# Designing an antibody Fv against ribosomal protein bL33

The target is bacterial large ribosomal subunit protein bL33: MARPSRKKRAFFALYCTECMEQFGKRVENYKIMLNPTNTNVKEFTARKFCPRLNKHTIHKAKQISRSQNK

The starting Fv, numbered sequentially along each chain, is: VH: QVQLPESGPRLVKPSETLSLTCSVSGESIDNDRYLWTWIRQHPGKGLEWIGNILYDGRTSYSPSLKTRLTISIDTSKNQFYLRLNSATAADTAVYYCARWGEDESDDDGESSMVVVWGQGTTVTVSS VL: DIVMTQSPLSLPVTPGEPASISCRSSQSLLDSGGENYLDWYLQKPGQSPQLLIYLASNRASGVPDRFSGSGSGTYFTLKISRVEAEDVGVYYCMQSRQLPRTFGQGTKVEIK

Modelled complex:
Amino acid sequence: MARPSRKKRAFFALYCTECMEQFGKRVENYKIMLNPTNTNVKEFTARKFCPRLNKHTIHKAKQISRSQNK
Amino acid sequence: QVQLPESGPRLVKPSETLSLTCSVSGESIDNDRYLWTWIRQHPGKGLEWIGNILYDGRTSYSPSLKTRLTISIDTSKNQFYLRLNSATAADTAVYYCARWGEDESDDDGESSMVVVWGQGTTVTVSS
Amino acid sequence: DIVMTQSPLSLPVTPGEPASISCRSSQSLLDSGGENYLDWYLQKPGQSPQLLIYLASNRASGVPDRFSGSGSGTYFTLKISRVEAEDVGVYYCMQSRQLPRTFGQGTKVEIK
Repeated sequence: MARPSRKKRAFFALYCTECMEQFGKRVENYKIMLNPTNTNVKEFTARKFCPRLNKHTIHKAKQISRSQNK
Repeated sequence: QVQLPESGPRLVKPSETLSLTCSVSGESIDNDRYLWTWIRQHPGKGLEWIGNILYDGRTSYSPSLKTRLTISIDTSKNQFYLRLNSATAADTAVYYCARWGEDESDDDGESSMVVVWGQGTTVTVSS
Repeated sequence: DIVMTQSPLSLPVTPGEPASISCRSSQSLLDSGGENYLDWYLQKPGQSPQLLIYLASNRASGVPDRFSGSGSGTYFTLKISRVEAEDVGVYYCMQSRQLPRTFGQGTKVEIK
């Protein structure tokens, strides 16, 4: 059954930027939902705990590229 | 296939700026998958990490070089750059660019670390 | 900075025999998740370095089974079960536990 809403549902992975700088890996610590009409995803950042580094770091958003659970 | 040829002057005079270009072919560098890296190898010695840059311009620098070092990226030209000011003889080395990152699959399967190196370019700092 | 110390610095080998290289770090490379941030690279004569082992024990794609890595914390070993002539070159360990990334001095492996 098609959903009645015209809102886009989009899941985004939040990856730790310091892990990327240090290890060359996008360590995806969180999954969140964002409304792209209200948020510029390329500019989205959040300061969140990174378990890999055991400290709070800046995380950036990346849309989950394969749409595995849409 | 991804290639990372380095280019720039082979001879640099002391106190001048050492400038190198890494030209990436075989893929776009305008993505967040990889860490773009400069590493150098001194004559008869080992390897030294210089610094990294991400596609959006964020950098990490070796503390020993940080005050003289600028790494920059131009995604429209598919290139990233090394500038090292106030060159001395200690900067004589073979300079490599490299790409660090995981080999990502569409499957939720295994990823592995992949490092691609350029062929290296020799820079001599001499009067 | 984390200092990486390799031993031996020169390793003459006979083809068909095993070889072993050690790498010691001045600080632990083990994170809270159990990963050891230690890579091994080989630089064959006239070539750029190539990744052999990442995270202490994982072989990179295309690396023969005769190469294996082991160790944890501050002491790591690269083993070649049966050395071949194509294995000559300089072997480096590198840590990526913290910036700056740092390399060992290198171990030159050559045929006796």

All structures and binding effects described here are computed predictions, not measurements.

## Step 1: Heavy S60A

The heavy S60A variant's affinity for the target is estimated to be lower than that of the starting design. Heavy S60, in CDR-H2, only grazes target E21, yet with alanine there the complex cannot be placed reliably. The swap removes just a hydroxyl, which suggests that a polar group is useful beside this glutamate. The starting design remains the current lead.

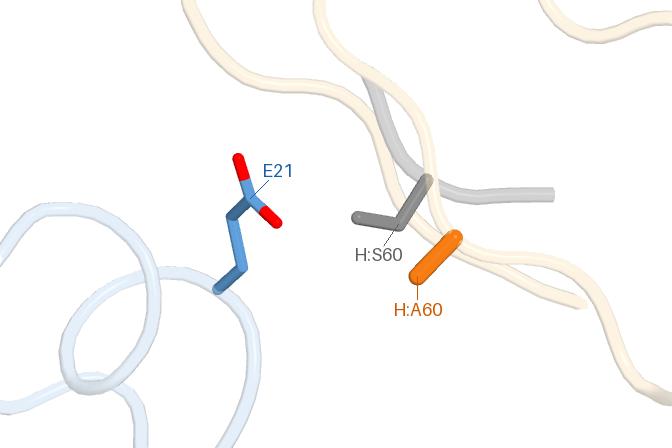
Heavy S60A beside target E21, with the old side chain in gray, the new one in orange and the target in blue. Throughout, dashed lines are the polar contacts of just the one model drawn; the description keeps to bonds found in a majority of the models.

## Step 2: Heavy L54I

In the prediction, heavy L54I seems to bind less strongly than the current lead. This CDR-H2 leucine rests against target M20, whereas the isoleucine variant finds no convincing binding arrangement. The side chains are similar in size and greasiness, so shape is the likely issue: isoleucine branches closer to the backbone. The swap is dropped.

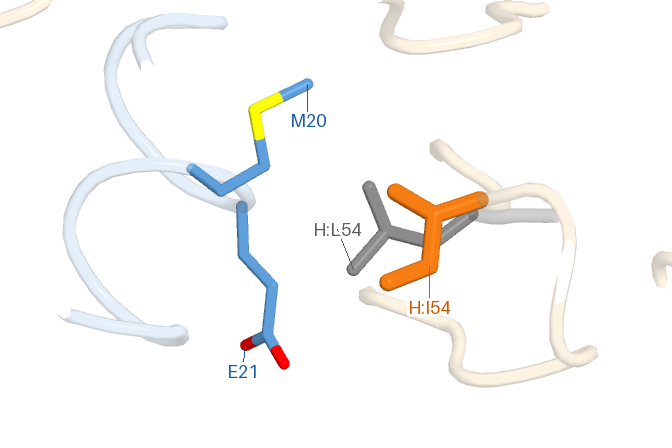
Heavy L54I laid onto the earlier pose, with target M20 and E21.

## Step 3: Light G33A

Binding is evaluated for light G33A, which is predicted to help. The CDR-L1 glycine has no lasting contact with the target, but alanine's methyl group lies against target R52. That added packing may explain the gain, and alanine may also make the loop less flexible. This variant becomes the current lead.

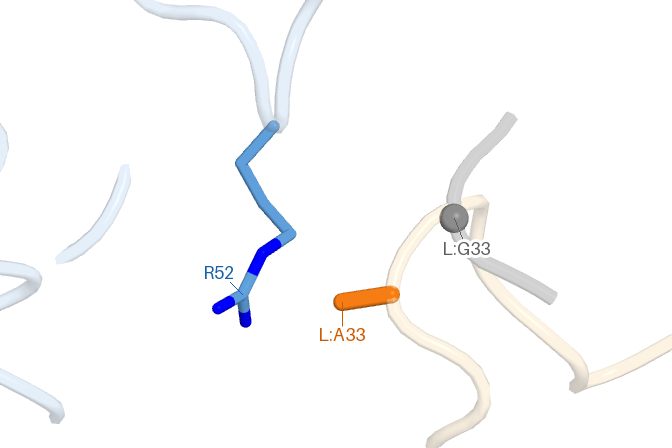
Light G33A with target R52.

## Step 4: Heavy D32Y

The affinity of heavy D32Y is estimated to be far lower than that of the current lead. In CDR-H1, the aspartate touches and hydrogen-bonds to target Y15 while forming a salt bridge with target R26. With tyrosine, no dependable pose emerges. A bulky neutral ring cannot preserve the charge pair and may crowd the site, and the aspartate stays.

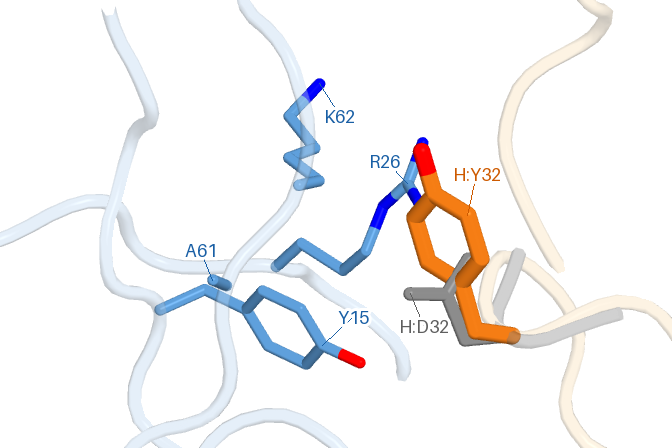
Heavy D32Y laid onto the earlier pose, with target Y15, R26, A61 and K62.

## Step 5: Light D31L

As modelled, light D31L seems to bind about as strongly as the current lead. The CDR-L1 aspartate lies against target R52 and forms a salt bridge with it. Leucine instead meets target F23, while heavy R58 gains packing against target E21. The new contacts plausibly offset the lost charge pair, and the lead is unchanged.

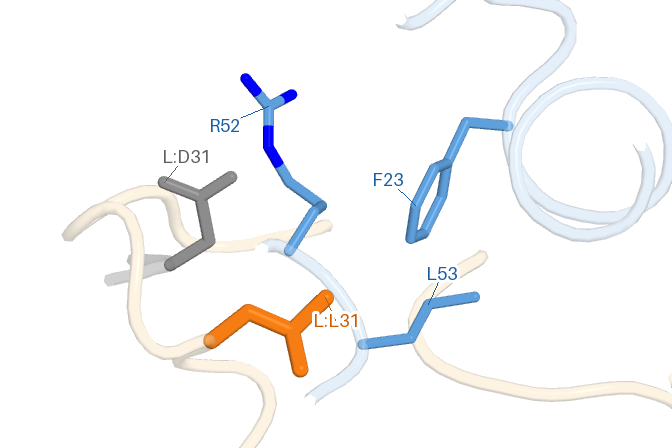
Light D31L with target F23, R52 and L53.

## Step 6: Heavy R58N

Heavy R58N is predicted to hurt binding. The CDR-H2 arginine lies along target T17, hydrogen-bonds to it and forms a salt bridge with target E21, although it also sits near the positive target K60. Asparagine offers only a hydrogen bond to target E21. Arginine's reach and charge apparently outweigh the nearby repulsion, and it is retained.

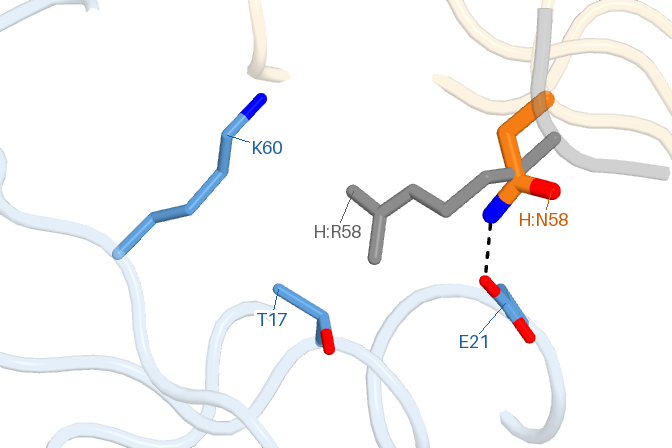
Heavy R58N with target T17, E21 and K60.

## Step 7: Light R101K

The estimated affinity of light R101K falls far below that of the current lead. This CDR-L3 arginine presses against target Q22 and hydrogen-bonds to its backbone, while the lysine variant's placement is uncertain. Since both residues are positive, the important feature is probably arginine's flat guanidinium group, with its spread of hydrogen-bond donors. The swap is discarded.

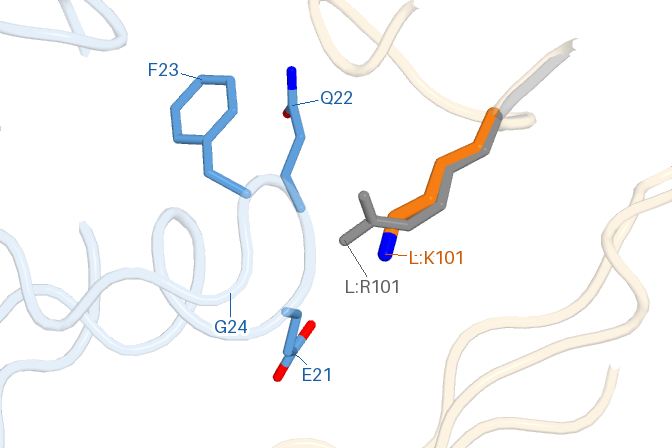
Light R101K laid onto the earlier pose, with target E21 through G24.

## Step 8: Heavy L54Y

In the prediction, heavy L54Y seems to bind far more strongly than the current lead. The CDR-H2 leucine sits against target M20 and E21. Tyrosine keeps the methionine contact and adds a hydrogen bond to target Y15.

Compare isoleucine in step 2, which only rearranges the hydrocarbon. Tyrosine, like leucine, is unbranched at its first side-chain carbon, and it likely benefits from pairing a broad packing surface with a polar tip. The swap joins light G33A in the current lead.

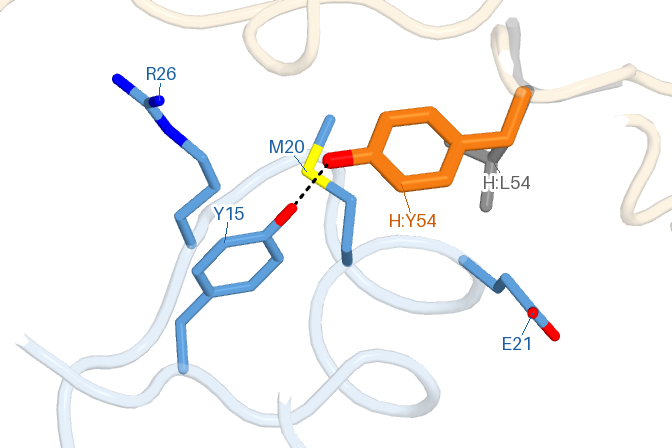
Heavy L54Y with target Y15, M20, E21 and R26.

## Step 9: Heavy Y55L

Binding is evaluated for heavy Y55L, which is predicted to hurt it greatly. This neighboring CDR-H2 tyrosine leans on target K42, and the leucine variant yields no trustworthy pose. An aromatic face may support lysine's long side chain better than a short, branched group can. The tyrosine stays.

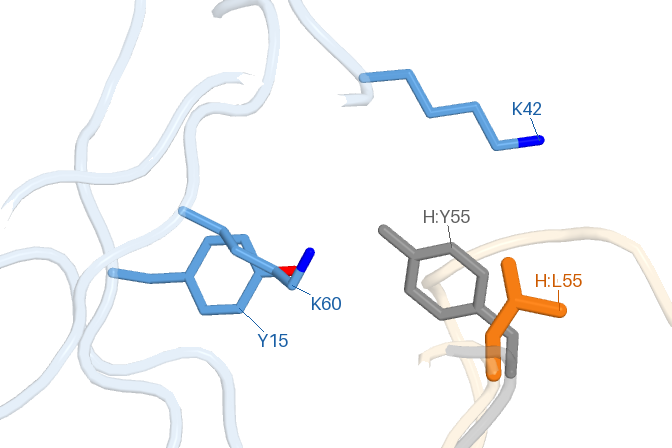
Heavy Y55L laid onto the earlier pose, with target Y15, K42 and K60.

## Step 10: Light S96D

The light S96D variant's affinity is estimated to be lower than that of the current lead. The CDR-L3 serine just brushes target Q22 and F23. Aspartate gains a salt bridge to target R52, as well as a hydrogen bond from its own backbone, but the pose shifts.

Heavy L35 trades target M20 for F23 and G24, and heavy N52 gains a hydrogen bond to the target Q22 backbone. Meanwhile, heavy D32 loses its packing against target R26, and heavy Y54 loses its hydrogen bond to target Y15. An attractive local charge pair seems to cost more elsewhere than it returns, and the swap is dropped.

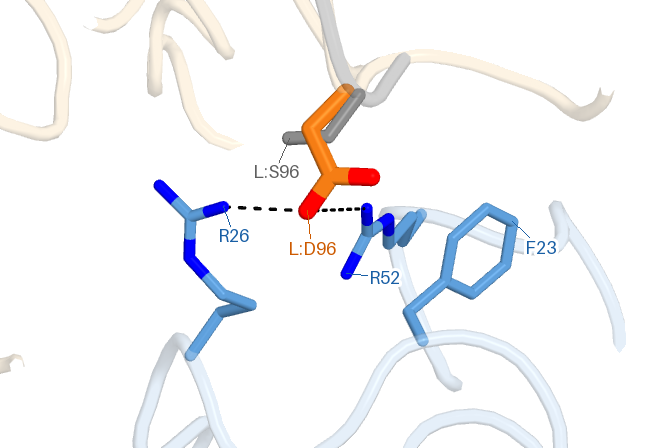
Light S96D with target F23, R26 and R52, the old binder laid onto the new pose.

## Step 11: Heavy L35R

As modelled, heavy L35R seems to bind much less strongly than the current lead. The CDR-H1 leucine nestles against M20 and E21 in a target helix, and with arginine the complex has no reliable arrangement. Despite the nearby glutamate, a long charged side chain probably fits this spot poorly. Leucine is kept.

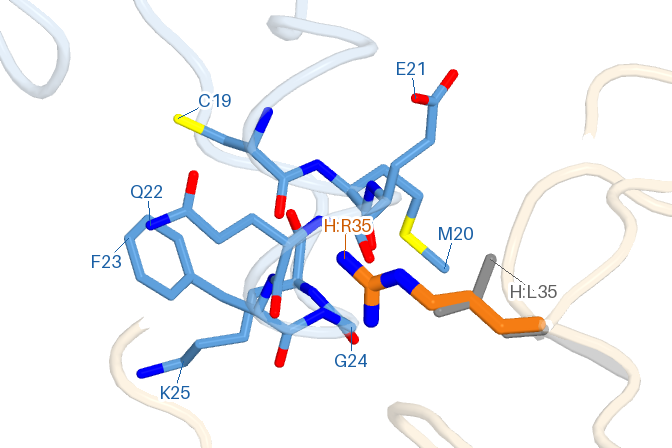
Heavy L35R laid onto the earlier pose, with target C19 through K25.

## Step 12: Light R97N

Light R97N is computed to weaken binding. The CDR-L3 arginine uses its own backbone to hydrogen-bond to target Q22, whereas asparagine bonds to target R52 instead. Either residue could supply that backbone group, so the side chain may matter indirectly by positioning the loop. The lead keeps arginine.

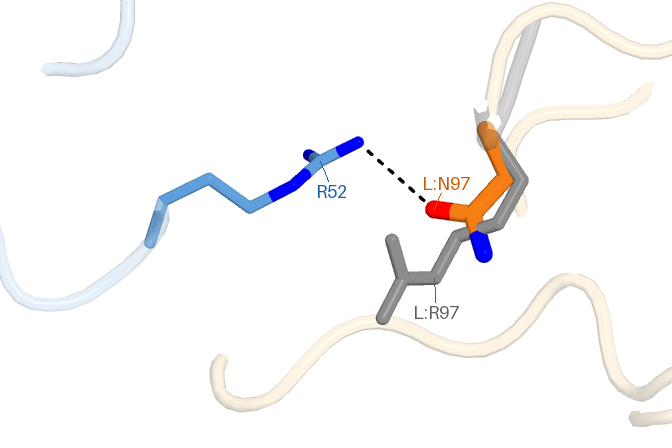
Light R97N with target R52, the old binder laid onto the new pose.

## Step 13: Light L99M

The affinity of light L99M is estimated to be much lower than that of the current lead. The CDR-L3 leucine makes only glancing contact with target E21 and Q22, while methionine settles against that glutamine. These contacts do not explain so large a loss. The swap is not carried forward.

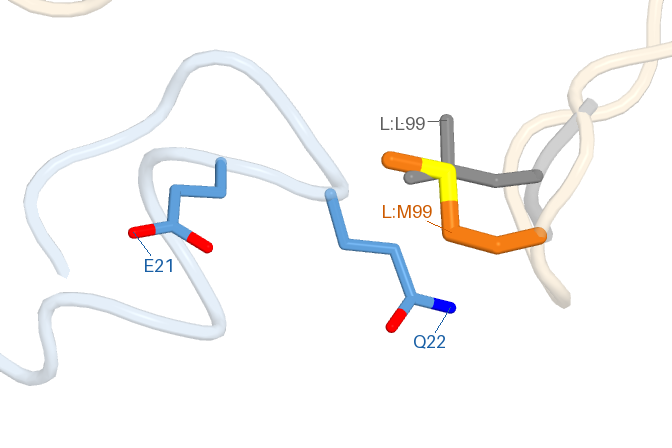
Light L99M with target E21 and Q22.

## Step 14: Heavy R58W

In the prediction, heavy R58W seems to bind far less strongly than the current lead. Arginine packs along target T17 and E21 and pairs with the glutamate's charge. Tryptophan instead meets target F23 in a different pose. As in step 6, removing the positive charge near target K60 brings no net benefit, possibly because neither neutral replacement can make the salt bridge. Arginine stays.

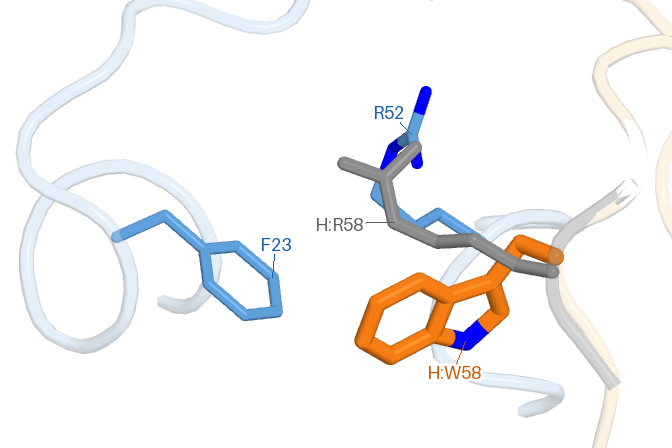
Heavy R58W with target F23 and R52, the old binder laid onto the new pose.

## Step 15: Heavy M113R

Binding is evaluated for heavy M113R, which is predicted to help. The CDR-H3 methionine only skims target F23, G24 and K25. Arginine hydrogen-bonds to the backbone of target F23 and G24, where a helix gives way to a loop. Helix ends often expose carbonyl oxygens, which likely suit arginine's donors. The swap is added to the current lead.

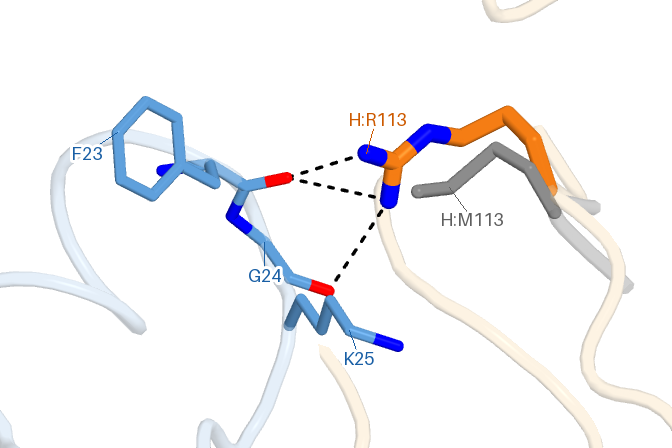
Heavy M113R with target F23, G24 and K25.

## Step 16: Heavy L35F

The heavy L35F variant's affinity is estimated to be far lower than that of the current lead. Phenylalanine contacts target M20 and E21 just as leucine does, and light D31 gains packing against target R52. However, heavy Y54 no longer rests on target Y15, and heavy R113 loses its hydrogen bond to the target G24 backbone. Together with step 11, this suggests that extra bulk here disturbs the surrounding fit. Leucine is retained.

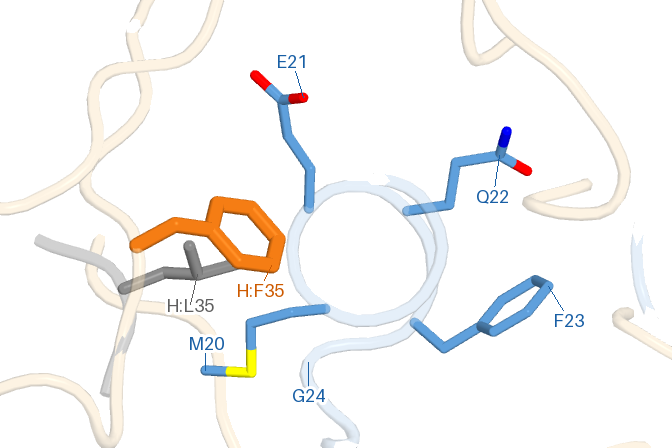
Heavy L35F with target M20 through G24.

## The final design

The best design combines light G33A + heavy L54Y + heavy M113R and is predicted to bind far more strongly than the starting Fv.

Its sequence is: VH: QVQLPESGPRLVKPSETLSLTCSVSGESIDNDRYLWTWIRQHPGKGLEWIGNIYYDGRTSYSPSLKTRLTISIDTSKNQFYLRLNSATAADTAVYYCARWGEDESDDDGESSRVVVWGQGTTVTVSS VL: DIVMTQSPLSLPVTPGEPASISCRSSQSLLDSAGENYLDWYLQKPGQSPQLLIYLASNRASGVPDRFSGSGSGTYFTLKISRVEAEDVGVYYCMQSRQLPRTFGQGTKVEIK

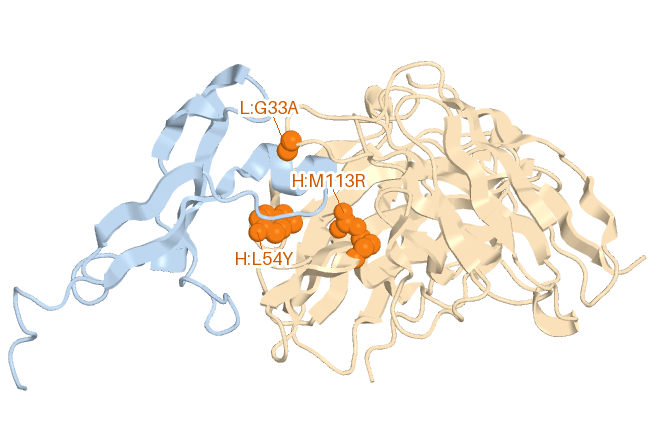
The final complex, with the target in pale blue, the binder in pale orange and the side chains changed by light G33A + heavy L54Y + heavy M113R as orange spheres.

## What this target wants from a binder

The predictions favor a close fit around target M20 through G24. Tyrosine at heavy 54 gives the largest predicted gain, covering target M20 while hydrogen-bonding to target Y15. Leucine is preferred at heavy 35 and light 99. Arginines at heavy 113 and light 101 supply hydrogen bonds to the target backbone, while heavy R58 and the hydroxyl of heavy S60 engage target E21. Light R97, whose backbone bonds to target Q22, is also worth keeping.

Around this center, acidic side chains meet the target's positive charges: heavy D30, D32, D56 and E102 pair with target K42, R26, K60 and K25, respectively, although only heavy D32 is tested by a swap. The predictions also favor tyrosine at heavy 55 against target K42 and a small alanine at light 33 against target R52. Light 31 accepts either aspartate or leucine.

They argue against extra bulk at heavy 35, isoleucine at heavy 54, and the neutral replacements tried at heavy 32 and 58. Seemingly conservative swaps at light 99 and 101 carry large predicted costs. New polar contacts from light 96 or 97 to target R52 are also disfavored, probably because they come at the expense of existing ones.